Researcher: The target is a thioredoxin domain-containing protein from Gammaproteobacteria: MTITRKGYGVIFGFLLLLFCHMGNAGWLEAVNPPTLTAKIELNDLNKVQHNLSEAKGKVVLINFWASWCPPCIEEMPSLIRLVEHMKTDDLQVLAVNVNENRNRVARIASKLGFNFPVLLDATKSVTKDWRITVYPSSFLIDKQGFLRFKAIGPVEWDSEESIAQVKQLLSEAYP
The binder is a 77-residue helical miniprotein, and this is the first working design: SEDEENKRELKKHLRAIASLRRQIKDIEESGEVEKAKRLNKMIREFFKNYKNSKDPEKTKLAKAKEAYRAIVKGLAD

Computed backbone of the complex, before any changes:
């Protein structure tokens, strides 16, 4: 018998994560049928305007977050690692900050090392149009502009499952 | 160690559950007062039971995960 007490500890911890990995309470759920999204037209931290309708041909990951939201902050390293892993211009991540001060948001984004645009929803109008009631909430939009996956709560973005779902959308033709 | 990992994960879930109060306030202000009352009650009951619990850390963690998921589902419904 070569399965050791070390093996049991690892297996137990791994099974707990698989069985109850939803301690962060989020996963990417397929949206069937794919649906149209509400619009996004927001400025980023550098006052550059982003318009979701102009992202056709790219897979778009929309992430709604706030600095007072611990699960939002805790998921960001994995989202940063996802972007680093994919290394493609065909993936556009947009982190929509919900109604917070620009300078505060900029400091946090810098400190955490965000490698994607941070959009400022200063009036909460986009957040309301998207009917966001849970932070974080995330949305994967295909190259044609259809919502394909969503998550309510944090995601481990650099997990094999998350990477596979993003790669699935990236592999699809456009037009 | 497993015990240290469970303690760290438990702290994360307690913070996450507490932060849901702010999210519930948003839906209350949007007019969903009865939903907000129900969800706030779920948080109060969780922390009351947690404070009085003699459960092992592993069981406390499982209950915290369950509570977080239930309240998040209620927010999303």
Where does it sit?

Modeller: On the target's Trp68-Cys69-Pro70-Pro71 stretch and the surface around it. Binder helix 1 lies near those residues, Glu74, Lys124 and Tyr135; helix 3 covers Pro71, Thr133, Val134, Ile152 and Pro154. All of this, poses and outcomes alike, comes from computer models, so real binding could turn out differently.

Researcher: The first candidate has asparagine in place of Glu2 and phenylalanine in place of Ser19, both on helix 1. What happens?

Modeller: It is expected to be a much weaker binder, so the working design stands. Residue 2 has no lasting contact either way. Ser19 rests on target Pro70, while Phe19 spreads over Trp68, Cys69, Pro70 and Pro71. The pose shifts, and Gln23 loses Trp68, Asp26 loses its salt bridge with Lys124, and Ile27 loses Thr133. Probably the larger ring gains its own contacts at its neighbors' expense.

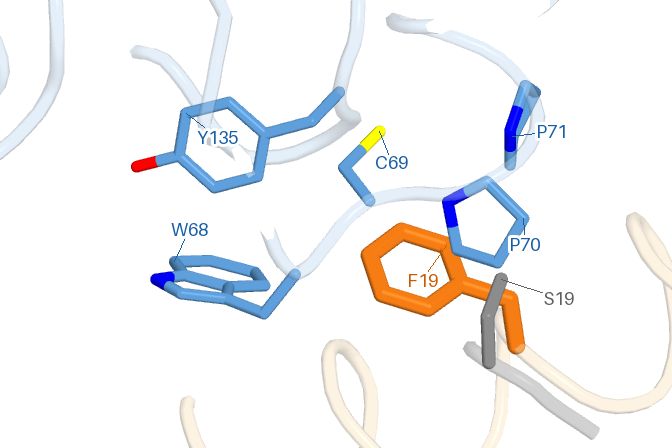
Phenylalanine in place of binder Ser19, with the old side chain gray, the new one orange, and target Trp68, Cys69, Pro70, Pro71 and Tyr135 blue. In every panel, a dashed line is a polar contact in that particular model; the discussion ignores those that don't recur across predictions.

Researcher: Next, valine in place of His13 on helix 1, and tryptophan in place of Tyr68 on helix 3?

Modeller: Together they are expected to hurt badly, and neither is kept. Tyr68 sits against target Pro71 and Pro154; His13 has no stable contact. With both changed, the model finds no binding arrangement it trusts. Tryptophan's extra bulk may not fit between those prolines, but the pair doesn't show which substitution is to blame.

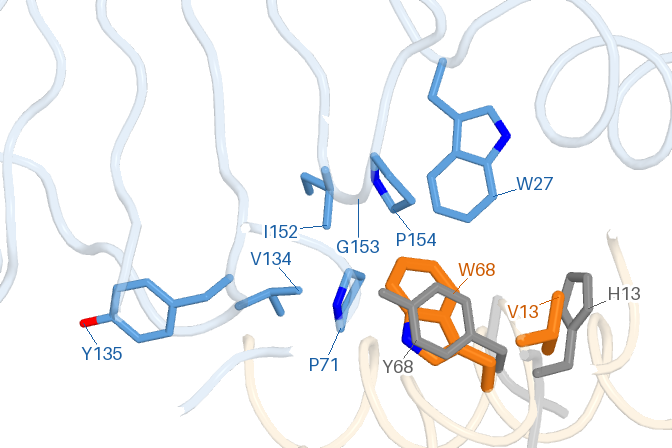
Tryptophan in place of Tyr68 and valine in place of His13, near target Trp27, Pro71, Val134, Tyr135, Ile152, Gly153 and Pro154.

Researcher: What about alanine in place of Arg22 with arginine in place of Gln23, neighbors on helix 1?

Modeller: A much weaker binder is expected, and the working design is unchanged. Arg22 lies along target Trp68. Gln23 touches Trp68 and Tyr135, and its side chain hydrogen-bonds to Tyr135's backbone. The variant gives no dependable pose. Alanine offers little surface to Trp68, and arginine is longer than glutamine and charged; either could be the cause.

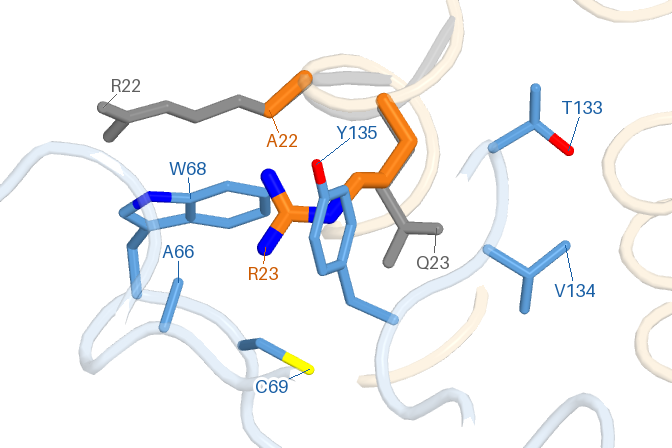
Arginine in place of Gln23 and alanine in place of Arg22, laid onto the earlier pose beside target Ala66, Trp68, Cys69, Thr133, Val134 and Tyr135.

Researcher: And tyrosine in place of Gln23, with serine in place of Lys65 on helix 3?

Modeller: This pair, too, is expected to hurt badly and is dropped. Lys65 has no steady partner on the target, so the Gln23 contacts with Trp68 and Tyr135 are the known ones at stake. The binding mode becomes uncertain, perhaps because a bulky ring replaces a slimmer side chain.

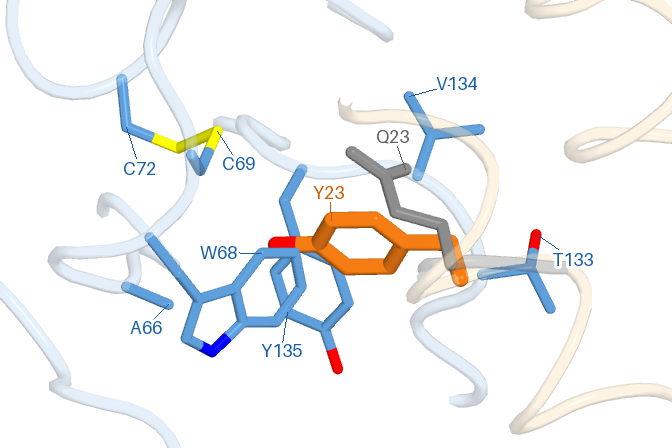
Tyrosine in place of Gln23, laid onto the earlier pose beside target Ala66, Trp68, Cys69, Cys72, Thr133, Val134 and Tyr135.

Researcher: Consider glutamine in place of Glu2, and tyrosine in place of Val72 on helix 3.

Modeller: The candidate is expected to be a far weaker binder, so both original residues stay. Val72 is a compact, greasy contact for target Val134, whereas Glu2 touches nothing consistently. No reliable pose remains with the substitutions in place. Tyrosine is much larger than valine, and crowding at Val134 is a plausible reason.

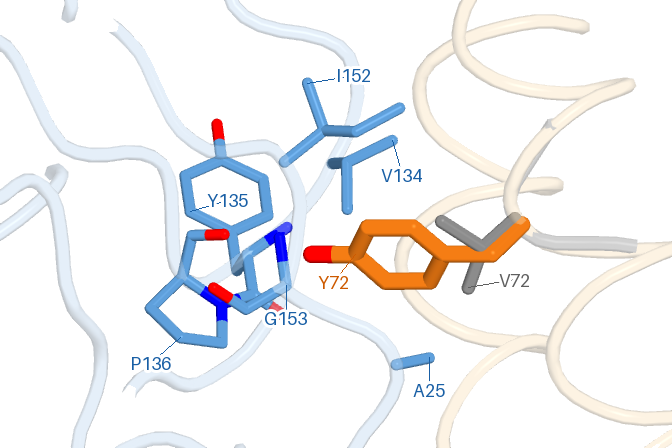
Tyrosine in place of Val72, laid onto the earlier pose beside target Ala25, Val134, Tyr135, Pro136, Ile152 and Gly153.

Researcher: Now valine in place of Gln23, and tyrosine in place of Leu75 on helix 3?

Modeller: Expect serious harm; the working design remains as it was. Valine cannot make Gln23's side-chain hydrogen bond to Tyr135. Leu75 sits against target Val134, and its backbone hydrogen-bonds to Thr133. The model loses confidence in the pose, possibly through the lost polar contact, the added bulk at 75, or both.

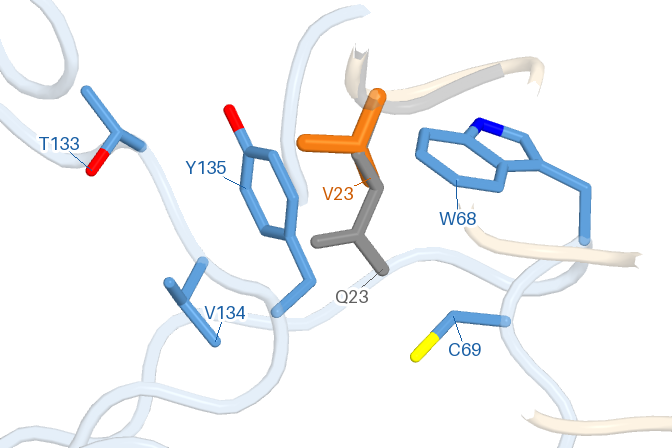
Valine in place of Gln23, laid onto the earlier pose beside target Trp68, Cys69, Thr133, Val134 and Tyr135.

Researcher: How about phenylalanine at both positions, in place of Arg22 and of Gln23?

Modeller: It is expected to be a much weaker binder and goes no further. Both starting residues touch target Trp68, and Gln23 also holds Tyr135. Two aromatic rings might seem suited to Trp68, yet no convincing pose emerges. Their size and lack of polar groups may be the trouble, though the two effects can't be separated.

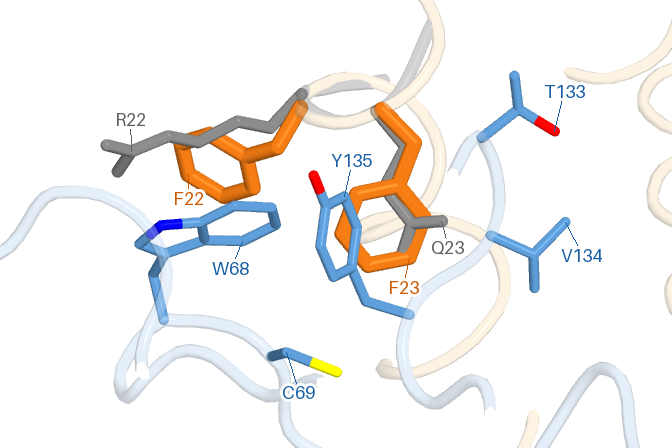
Phenylalanine in place of Gln23 and of Arg22, laid onto the earlier pose beside target Trp68, Cys69, Thr133, Val134 and Tyr135.

Researcher: Tyrosine in place of Glu2 and threonine in place of Lys58, at the start of helix 3?

Modeller: Essentially no change in binding is expected, so the working design is kept. Neither position has a lasting target contact before or after, which fits the flat result.

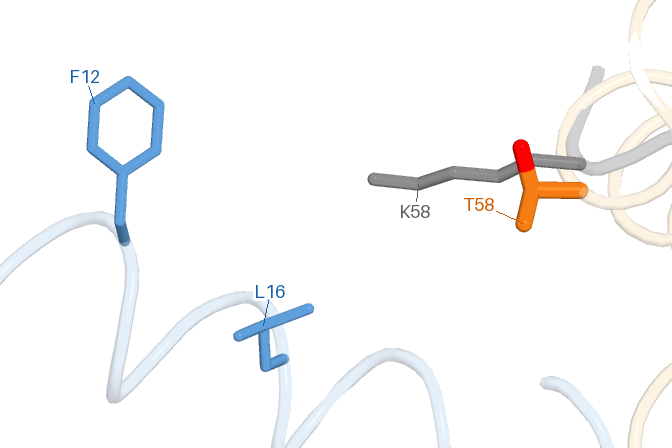
Threonine in place of Lys58, with target Phe12 and Leu16.

Researcher: Then threonine in place of Asp26 on helix 1, and isoleucine in place of Arg69 on helix 3?

Modeller: The pair is expected to hurt, though less severely than the changes that cost the pose. Asp26 forms a salt bridge with target Lys124; Thr26 makes only fleeting contact there. Arg69 brushes Met22 and Gly23, while Ile69 settles on Ala25. Losing the negative charge opposite Lys124 is the likelier cause, but it isn't isolated. Asp26 and Arg69 stay.

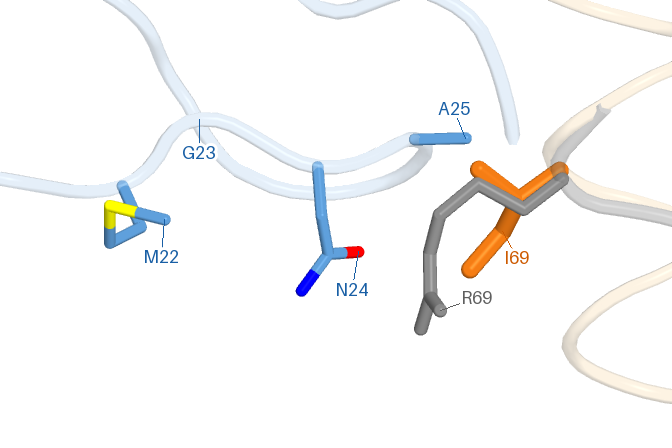
Isoleucine in place of Arg69, with target Met22, Gly23, Asn24 and Ala25.

Researcher: Glutamate in place of Asp26, with alanine in place of Glu66 on helix 3?

Modeller: This candidate is expected to be a stronger binder, and both substitutions enter the working design. Glu26 keeps the salt bridge with target Lys124. Residue 66 has no stable target contact as glutamate or alanine. Glutamate's longer reach may suit Lys124, but the listed contacts hardly change, so they don't really explain the gain.

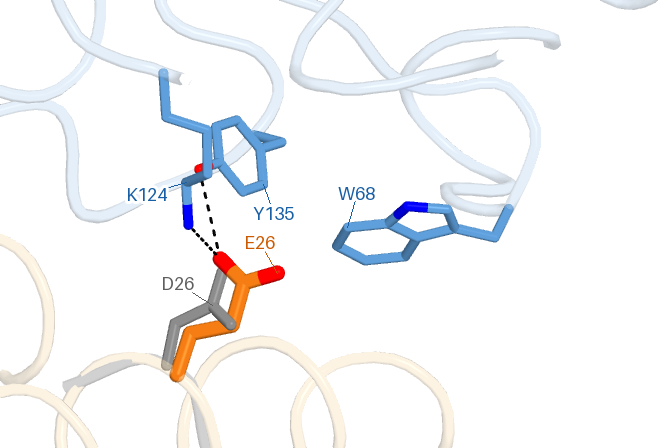
Glutamate in place of Asp26, with target Trp68, Lys124 and Tyr135.

Researcher: From that design, methionine in place of Gln23 and isoleucine in place of Val72?

Modeller: The pair is expected to help, and both residues are carried forward. Met23 gives up the hydrogen bond to Tyr135's backbone but touches Val134 as well as Trp68 and Tyr135. Val72 reaches Trp27, Val134 and Ile152 in the previous working design; Ile72 keeps only Val134. Methionine's greasy, flexible chain may suit its mixed surroundings, though the credit can't be divided.

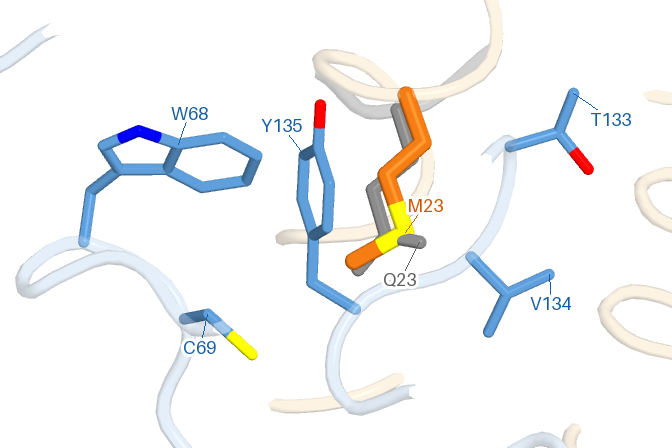
Methionine in place of Gln23, with target Trp68, Cys69, Thr133, Val134 and Tyr135.

Researcher: What if threonine takes the place of Ile27 on helix 1, and valine the place of Ile72?

Modeller: Binding is expected to stay about level, so the working design keeps both isoleucines. Thr27 loses the contact with target Thr133. Val72 regains Trp27 and Ile152 alongside Val134, while Ala76 lets go of Ile152. These gains and losses may roughly cancel.

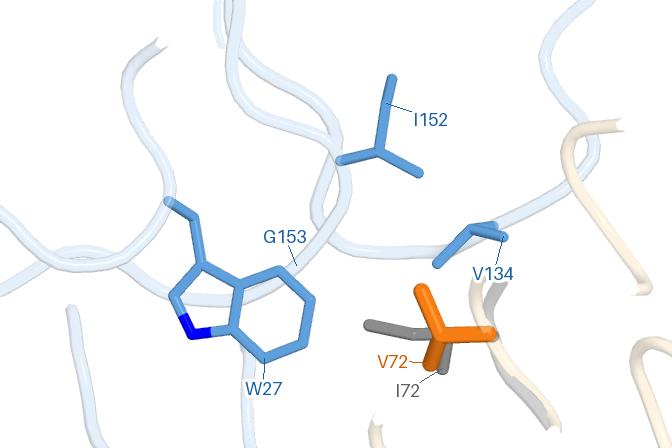
Valine in place of Ile72, with target Trp27, Val134, Ile152 and Gly153.

Researcher: Aspartate in place of Glu26, and leucine in place of Ile72?

Modeller: A weaker binder is expected, and neither is adopted. In the working design, Glu26 pairs with target Lys124 and also touches and hydrogen-bonds to Tyr135. Asp26 retains only the salt bridge. Leu72 holds Val134 and adds Ile152, so lost contacts at 26 are the more visible cost. The shorter acid probably reaches less, but leucine's share is unknown.

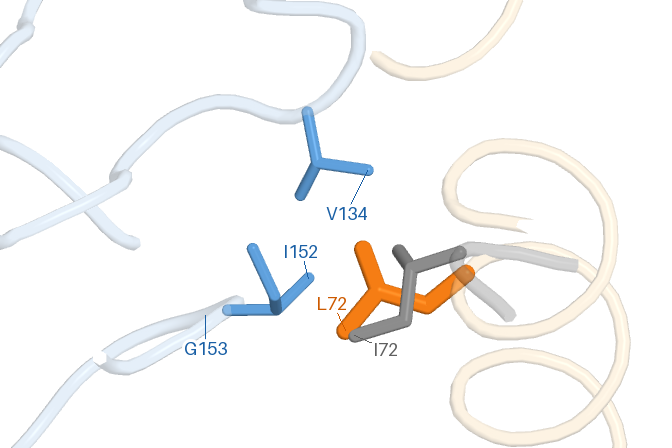
Leucine in place of Ile72, with target Val134, Ile152 and Gly153.

Researcher: Phenylalanine in place of Met23, with leucine in place of Glu26?

Modeller: Together they are expected to hurt badly, leaving the working design untouched. Met23 covers target Trp68, Val134 and Tyr135, and Glu26 serves Lys124 and Tyr135. The prediction no longer commits to a pose. Leucine has no charge to offer Lys124, and that could matter as much as the rigid ring at 23.

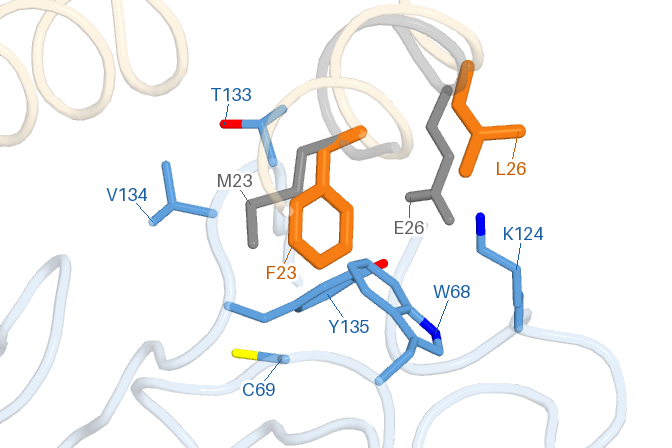
Phenylalanine in place of Met23 and leucine in place of Glu26, laid onto the earlier pose beside target Trp68, Cys69, Lys124, Thr133, Val134 and Tyr135.

Researcher: And aspartate in place of Arg22, with glutamine in place of Met23?

Modeller: It is expected to be a far weaker binder, so Arg22 and Met23 remain. Asp22 still touches target Trp68. Gln23 recovers the hydrogen bond to Tyr135's backbone but loses Val134, and Glu26 loses its hydrogen bond to Tyr135. The reversed charge at 22 may contribute; these modest contact changes don't account for so large a drop.

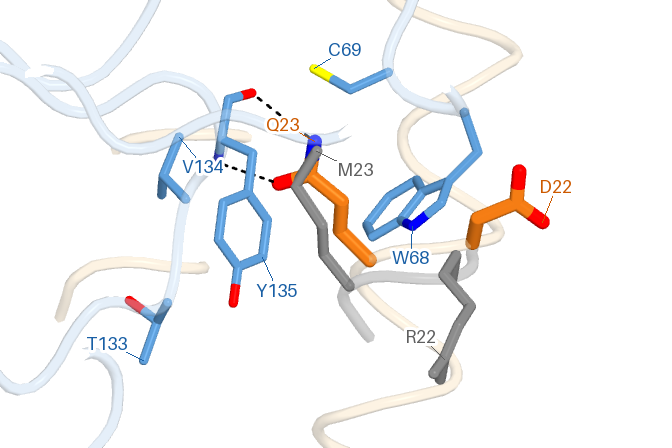
Glutamine in place of Met23 and aspartate in place of Arg22, with target Trp68, Cys69, Thr133, Val134 and Tyr135.

Researcher: Which design is the overall best, then?

Modeller: The one carrying glutamate at 26, alanine at 66, methionine at 23 and isoleucine at 72. It is expected to be a much stronger binder than the starting design: SEDEENKRELKKHLRAIASLRRMIKEIEESGEVEKAKRLNKMIREFFKNYKNSKDPEKTKLAKAKAAYRAIIKGLAD

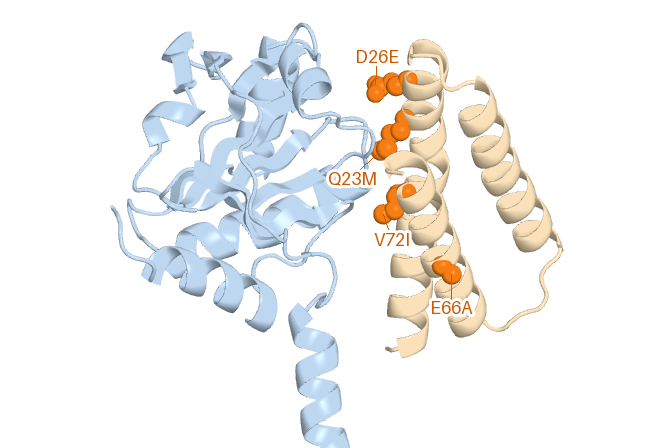
The whole complex, target pale blue and binder pale orange, with the side chains that differ from the start shown as orange spheres.

Researcher: What does this target want from a binder?

Modeller: The predictions favor an acid at 26, facing target Lys124, with glutamate preferred to aspartate; threonine and leucine there both came in losing pairs. At 23, beside Trp68, Val134 and Tyr135, they favor methionine, with glutamine workable in the early designs. Arginine, valine, tyrosine and phenylalanine all appear in poor candidates.

Arg22 is best left on Trp68, since alanine, phenylalanine and aspartate all fare badly, though always alongside a change at 23. Against Val134, position 72 suits a compact, greasy residue: valine or isoleucine, with leucine doubtful and tyrosine poor. Leu75 and Tyr68 also look worth keeping, and a small residue at 19 avoids crowding Pro70. Lys12 and Arg15 near Glu74, and Ala16 on Pro71, are untested but part of the final interface.

The main things to avoid are added bulk in the middle of the interface and the loss of negative charge opposite Lys124. Because substitutions came in pairs, most of these lessons are leanings, not proofs.